Engineer: The target is SsrA-binding protein from bacteria.

Target sequence: MTVKIKNRKAYRDFDIEEKFEAGISLLGPEVKSIRAGRVSLKEAYARVIDGEVWIIRMHITPYDHAGYTELNPVRRRKLLLHRHEIRRIFKKTEQAGYTLIPLELYFDDNNRVKILIGLGKGRTKFDKKQYLIEKQVEREKQRELRDWEKRR

Starting binder: GDEDDDDLEDYFLSPAFGKRRLQRLLEEAKEAYKKGIPIYFNLSKSDLAEDYERYKDLFEEIMKYAGDNQ

Folding the sequences together gives this model.
């Protein structure tokens, strides 16, 4: 069980319609850095370039004992997706207003780094307010359910 | 999708595109290996399912140069 990074700002700022779990092409020192939690999705986004999906500006802090001073912490990294997913993403991102955003980074049951990316539209100020209200209501419902279960 | 989308997107579904994706991965893996910084491909068979089955030898070649994602 390992690090799980969630991009909360992305969930707030975008109405996520579809999600895709992807593999990611990483360098050895980068995997070590991720395992240590030295990674950020805060400024990252994804884009289709020449038929592949790339994550851009995902920051991975260089691993201190890697010996490779030329490692770029924000180098772009190729995502590993099924061809049908790439086609779907390409089609949607050709439509105005759609953005492909990294949502979560984690290790799967086989200790492989996976990234969850989302297709979504940016929220208006009104939509963000409504989203936050709905999130508060859901938290209250979950709290009430947990309290009820404790009485049993 | 409509027919214009299908024309532009047929390339993504073609076996040739699938093979090219694996060939690009192999070249990247070889380059990293030569530099002493092996690539750890976060691959499972499910990530590349159709291409894995069709090009198993190519996939296995890639993994010769890749690091273990342990």
């Amino acid at each position: 069980m390992t690090v799980k990074i969630k991009n909360r700002k992305a969930y707030r700022d975008f109405d996520i319609e579809e999600k895709f779990e992807a593999g990611i092409s990483l360098l050895g020192p980068e995997v070590k850095s991720i395992r240590a939690g030295r990674v950020s999705l805060k400024e990252a986004y994804a884009r289709v370039i020449d038929g592949e999906v790339w994550i851009i500006r995902m920051h991975i802090t260089p691993y201190d004992h890697a010996g490779y001073t030329e490692l770029n912490p924000v180098r772009r990294r190729k995502l590993l997706l099924h061809r049908h997913e790439i086609r779907r993403i390409f089609k949607k991102t050709e439509q105005a207003g759609y953005t492909l955003i990294p949502l979560e980074l984690y290790f799967d049951d086989n200790n492989r780094v996976k990234i969850l990316i989302g297709l979504g539209k940016g929220r208006t100020k009104f939509d963000k307010k409504q989203y936050l209200i709905e999130k508060q209501v859901e938290r209250e419902k979950q709290r009430e359910l947990r309290d009820w279960e404790k009485r049993r | 999708g409509d027919e214009d989308d299908d024309d532009l997107e047929d390339y993504f579904l073609s076996p040739a595109f699938g093979k090219r994706r694996l060939q690009r991965l192999l070249e990247e893996a070889k380059e990293a290996y030569k530099k002493g910084i092996p690539i750890y491909f976060n691959l499972s068979k499910s990530d590349l399912a159709e291409d894995y089955e069709r090009y198993k030898d190519l996939f296995e070649e890639i993994m010769k140069y890749a690091g273990d994602n342990q």

Analyst: Every structure, outcome and effect on binding discussed here is a computed prediction, not a measurement.

Engineer: What does D5P+N42F do to the starting binder?

Analyst: It ranks far higher and becomes the incumbent. The start has no reliably predicted pose. Now F42, on the binder's strand, forms a backbone hydrogen bond with target I24, bonds to target K114, and nestles among target L26, V31, R112 and V113. P5, in the first helix, makes no lasting contact. A ring plausibly suits that largely greasy patch better than asparagine, though the two changes aren't tested separately.

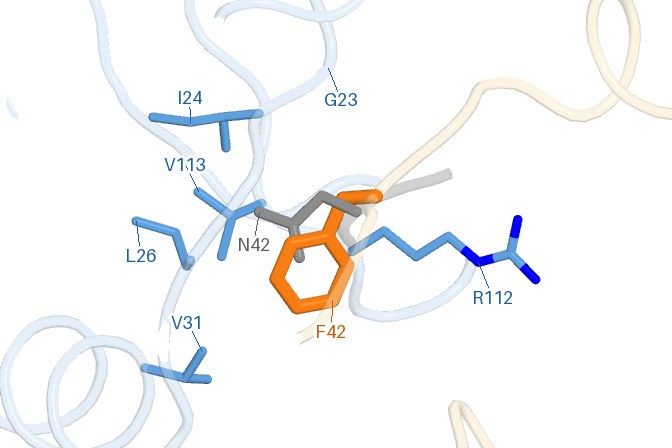
N42F near target I24, L26, V31, R112 and V113, with the old side chain gray, the new one orange and target residues blue. Dashes in these pictures mark polar contacts in a single prediction; only those that persist from model to model count as bonds in the text.

Engineer: How about F17W+R21Y, in the second helix?

Analyst: That ranks far lower. Binder F17 rests on target L80, whereas the bulkier tryptophan only grazes target G51, R83 and I86. Tyrosine at 21 still touches target E52, but gives up the arginine's salt bridge to it and its hydrogen bond to the target L81 backbone. Either loss could matter.

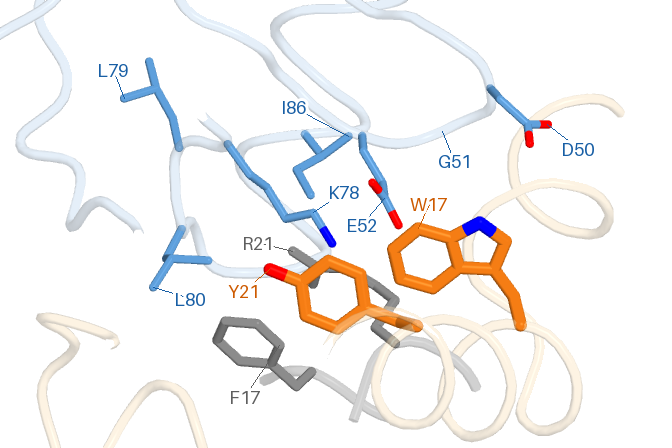
F17W+R21Y with target G51, E52, L80 and I86.

Engineer: And E9L+E28M?

Analyst: Far lower, with no dependable pose. Binder E9 has no steady contact in the incumbent, but E28, in the second helix, forms a salt bridge with target K78. Uncharged methionine cannot replace that, which may contribute to the drop.

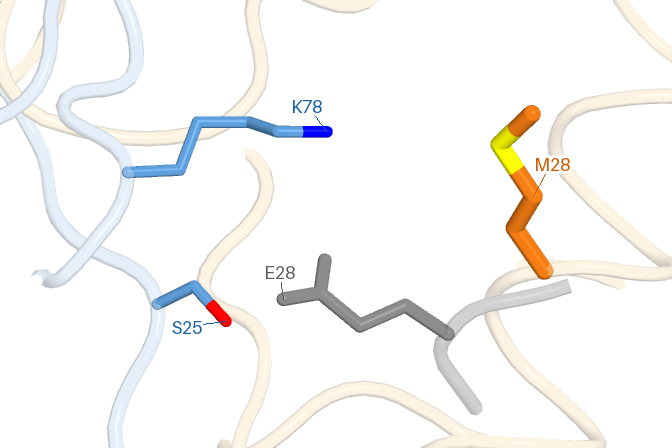
E28M, laid onto the earlier design's pose, with target S25 and K78.

Engineer: What happens with L8F+E28W?

Analyst: The design ranks far lower, and its placement is again uncertain. Binder L8 only brushes target R87, while tryptophan at 28 removes the charge facing target K78. The shared loss of glutamate is suggestive, but L8F could also play a part.

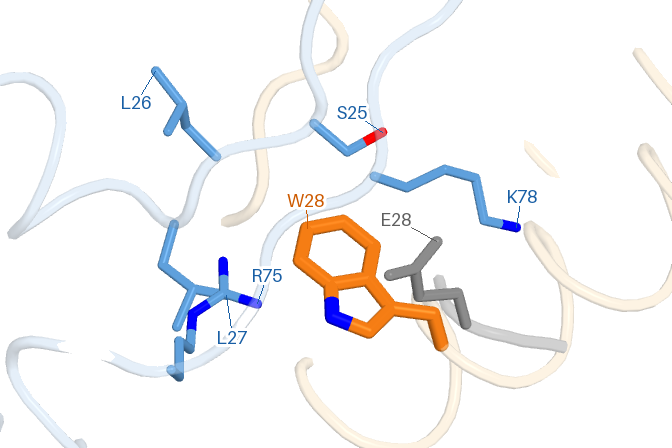
E28W with target S25, L27 and K78.

Engineer: Where does F17E+F41M land?

Analyst: Far below the incumbent, without a trustworthy pose. Two binder rings go at once: F17, against target L80, and the strand's F41, against target S25. A charged glutamate is probably a poor neighbour for leucine, and flexible methionine lacks the ring's flat face.

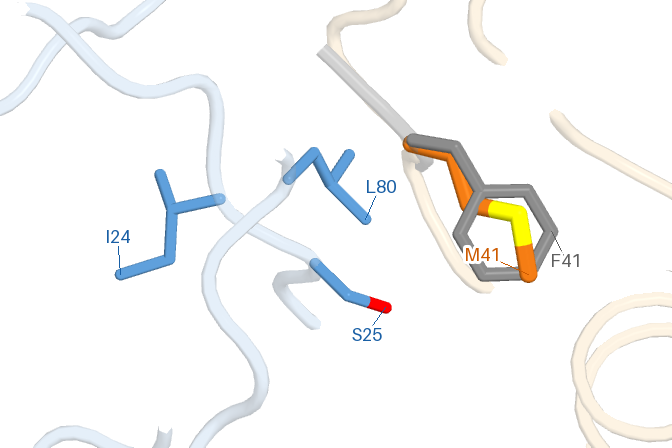
F41M with target I24, S25 and L80.

Engineer: What about L13E+D47A?

Analyst: This ranks higher, so both changes carry forward. Binder L13, in the first helix, has no stable contact, but glutamate there makes a salt bridge with target R87 and a backbone hydrogen bond to target R83. In the third helix, D47 barely reaches target H82, while alanine sits against target L81. Binder F12 also engages target R83, I86 and R87, although F17 leaves target L80 and binder A16 and L43 lose hydrogen bonds. An acid facing arginines makes chemical sense, but A47 may share the credit.

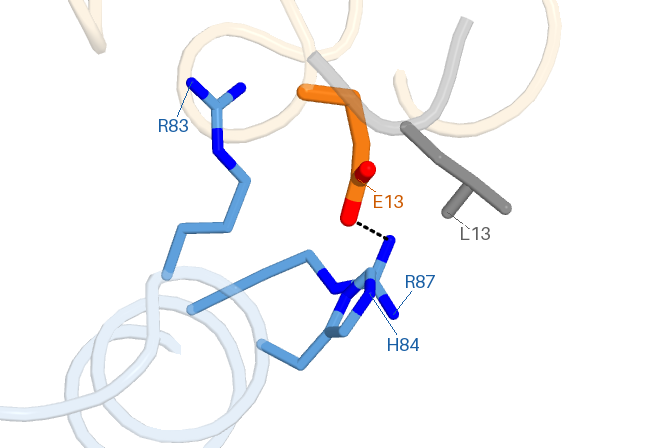
L13E, with the old binder laid onto the new pose, beside target R83, H84 and R87.

Engineer: How does E13I+F41I compare?

Analyst: It ranks lower. Binder I13 keeps the backbone bond to target R83 and leans on target H84 and R87, but the salt bridge is gone. Binder F41 lies against target S25 and L80, whereas isoleucine only skims target I24 and L80. Nearby, binder E28 loses its hydrogen bond to target S25, so the strand's surroundings may be disturbed too.

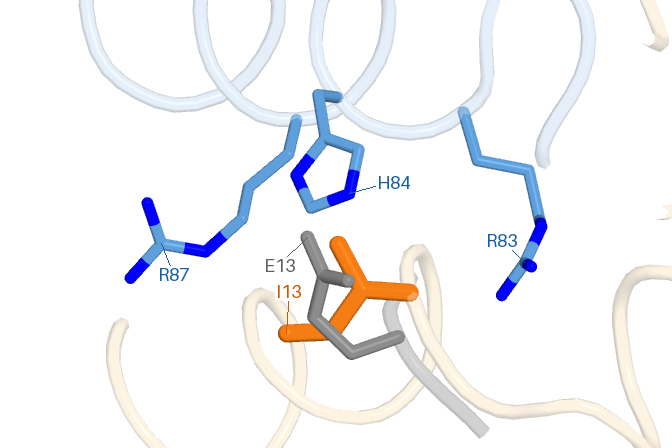
E13I with target R83, H84 and R87.

Engineer: And E13N+A32M?

Analyst: The ranking is about level, and the incumbent stays. Binder N13 keeps the bond to target R83 and replaces the salt bridge to target R87 with a hydrogen bond, suggesting that a neutral polar group can serve. Methionine at 32 reaches target L27 more fully than alanine, but binder I37 loses touch with target P29.

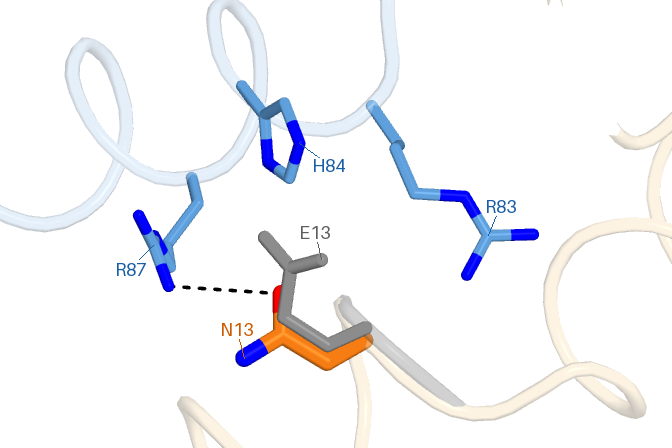
E13N with target R83, H84 and R87.

Engineer: What comes of R24L+L43G?

Analyst: It ranks higher and takes over as incumbent. Binder R24, in the second helix, gives up a salt bridge with target E52 and a hydrogen bond to the target D50 backbone, leaving leucine in faint contact with target E52 and K78. In the loop after the strand, glycine sheds L43's contact with target L80 and its bond to target K114. Those losses don't explain a gain. Elsewhere, binder F17 settles onto target I86 and A47 onto target L80, so the binder may be seating itself better.

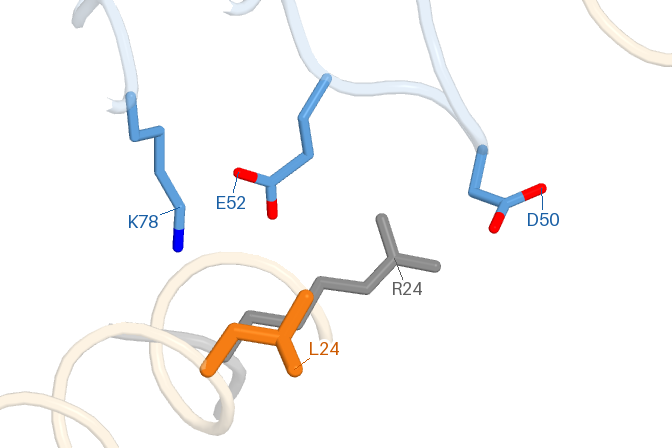
R24L with target D50, E52 and K78.

Engineer: How does S44P+N69I fare?

Analyst: It ranks far lower. Binder position 44, at the start of the third helix, touches the target only lightly either way, and position 69 makes no steady contact. Binder A47 shifts from target L80 to H82, and F17 loses target I86. Proline's rigid backbone may reposition the helix, though that is an inference.

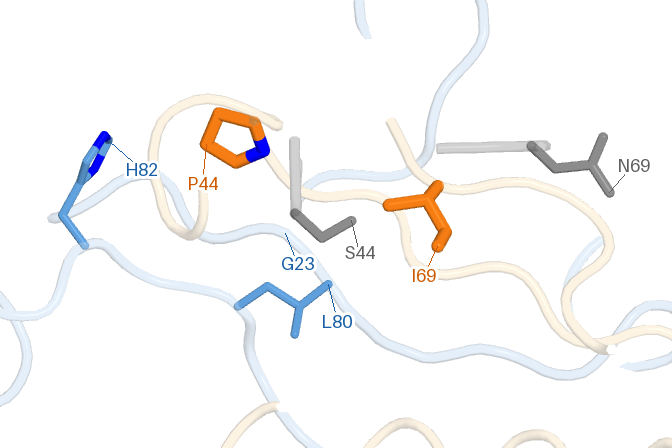
S44P+N69I, with the old binder laid onto the new pose, near target G23, L80 and H82.

Engineer: And F17G+S44P?

Analyst: Far lower as well. Binder F17 covers target R83 and I86, while glycine hardly reaches R83 and tends to loosen helices. P44 remains marginal to the interface. Binder E13 loses its backbone bond to target R83, and new contacts, from binder E9 to target R87 and binder Y11 to target G51 and E52, apparently don't compensate.

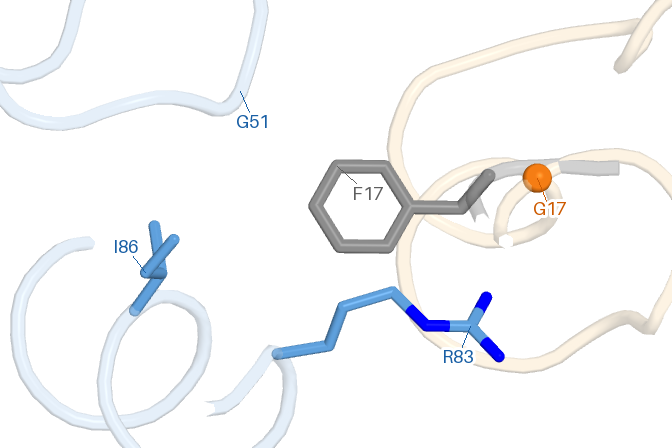
F17G with target G51, R83 and I86.

Engineer: What about F17G+Q70D?

Analyst: This one ranks lower. The ring's contacts disappear again, along with binder E13's bond to target R83. At the binder's tail, aspartate forms a salt bridge with target R112, which glutamine only grazes. The drop is milder than with F17G+S44P, which could reflect either that bridge or the absence of proline.

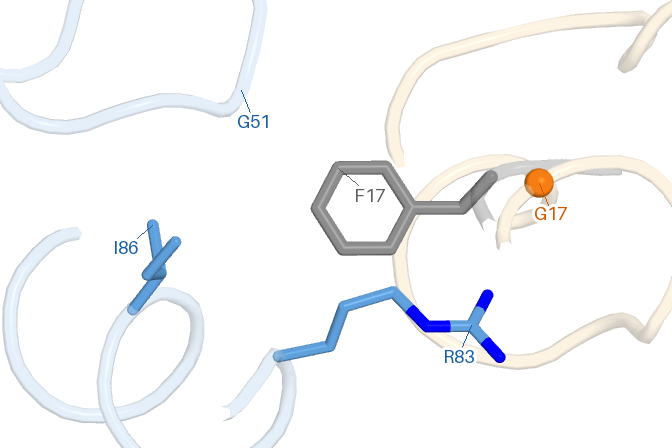
F17G beside target G51, R83 and I86.

Engineer: What does Y40R+F42L do on the strand?

Analyst: The rank is essentially unchanged, so neither is kept. Binder R40 loses the tyrosine's contact with target G28 and V31. Binder L42 lets go of target L26 and V31 but stays against R112 and V113. Both backbone bonds, to target L26 and I24, survive, suggesting that strand pairing matters more here than these particular rings.

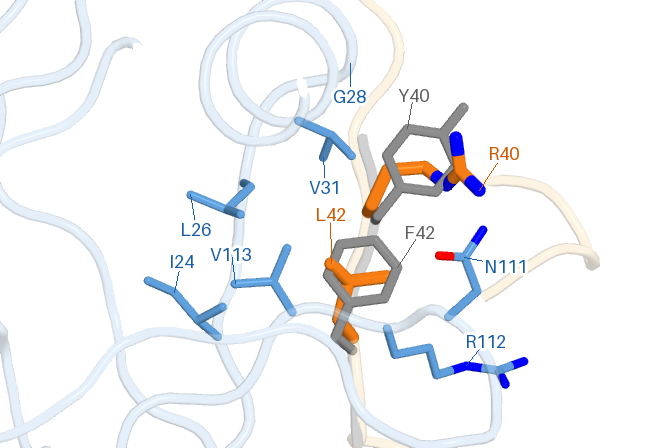
Y40R+F42L with target I24, L26, G28, V31, R112 and V113.

Engineer: And A32G+F41H?

Analyst: It falls far below the incumbent. Glycine at 32 loses a faint contact with target L27. Histidine at 41 lies against target R112 and V113 instead of S25, on the other side of the strand pairing, so the strand may have shifted. Further off, binder E13 loses its salt bridge to target R87, and F17 loses target I86.

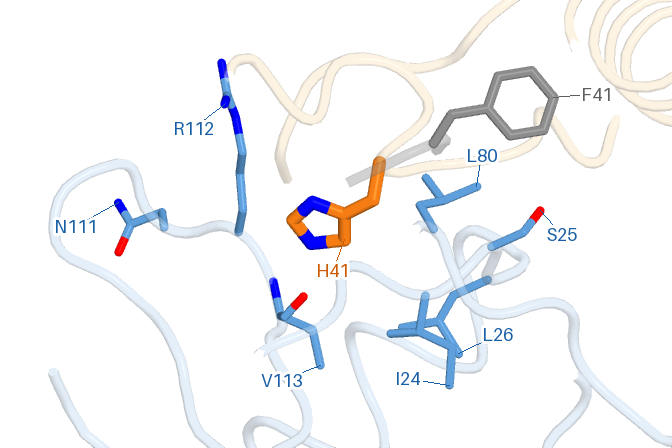
F41H with target I24, S25, R112 and V113.

Engineer: How does L8R+F41Q turn out?

Analyst: Far lower. Binder L8 sits on target F90, but arginine finds no steady partner. Q41 hydrogen-bonds to the backbones of target I24, L26 and V113 and lies against R112 and V113. Meanwhile binder F42 loses its bond to target I24 and contact with L26, and binder I39 leaves target L27. The new bonds seem to come at the expense of the strand's original alignment.

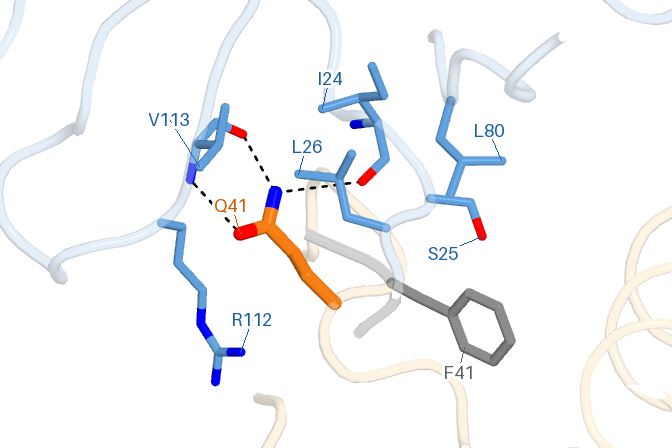
F41Q with target I24, S25, L26, R112 and V113.

Engineer: What about L25V+E28A?

Analyst: That design ranks far lower. Binder L25 lightly touches target K78 and L80, and valine reaches only K78. Alanine at 28 loses both the salt bridge to target K78 and the hydrogen bond to target S25. Every design replacing E28 drops steeply, which points to the glutamate, although each carries a second change.

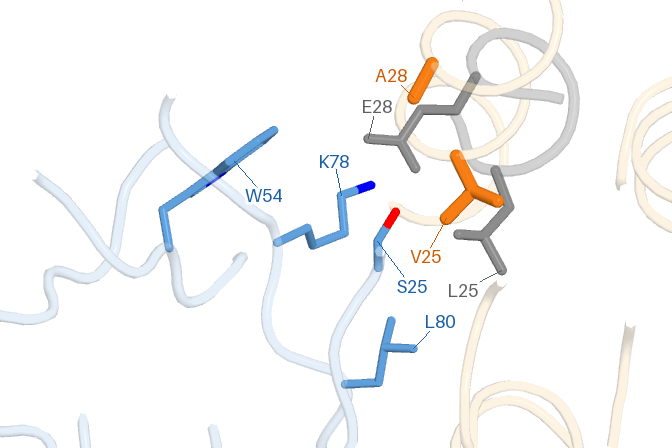
L25V+E28A with target S25, K78 and L80.

Engineer: And L8F+F42H?

Analyst: It ranks about the same, leaving the incumbent in place. Binder F8 loses the leucine's contact with target F90. Binder H42 keeps the backbone pairing with target I24 and stays against V31, R112 and V113, giving up L26 but adding a hydrogen bond to V113's backbone. Position 42 appears to accept a polar ring, and L8F is tolerable in this setting.

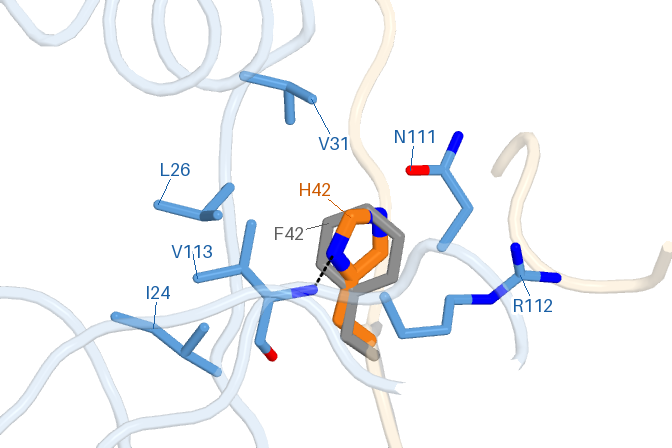
F42H with target I24, L26, V31, R112 and V113.

Engineer: What does P5S+Q70V give?

Analyst: No real change in rank, so it isn't adopted. Binder S5 just reaches target Q95, where proline has no steady contact, and valine at 70 brushes target R112 as glutamine does. Binder E13 loses its salt bridge to target R87, again suggesting that this bridge is dispensable.

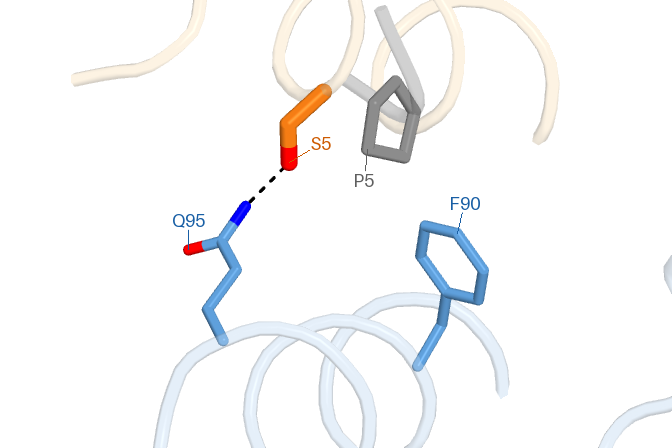
P5S with target F90 and Q95.

Engineer: Which design is best overall?

Analyst: The one carrying D5P+L13E+R24L+N42F+L43G+D47A. It ranks far higher than the start, and its interface is predicted with confidence.

Final binder: GDEDPDDLEDYFESPAFGKRRLQLLLEEAKEAYKKGIPIYFFGSKSALAEDYERYKDLFEEIMKYAGDNQ

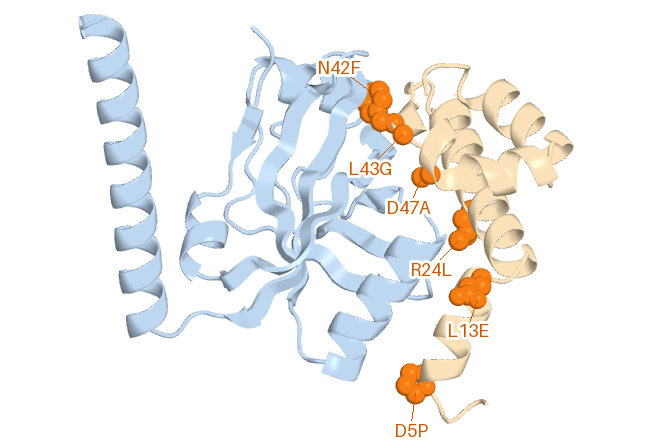
The final complex, with the target pale blue, the binder pale orange and side chains that differ from the start as orange spheres.

Engineer: So what does this target want from a binder?

Analyst: The predictions favor a strand that pairs with the target's, through backbone bonds from binder P38, Y40 and F42 to target G28, L26 and I24. They favor phenylalanine at 41 against target S25. Position 42 suits a sizeable side chain against target R112 and V113, with phenylalanine, leucine and histidine all accommodated.

On the helices, they favor glutamate at binder 28 for target K78 and S25, phenylalanine at 17 against target R83 and I86, and a polar residue at 13 facing target R87. In the final model, binder F12 also covers target I86, R87 and F90, A47 rests on target L80 and L81, and D51 pairs with target R83.

They disfavor replacing binder F17, E28 or F41, or putting proline at 44. Because the changes all come in pairs, these are patterns across designs rather than isolated effects.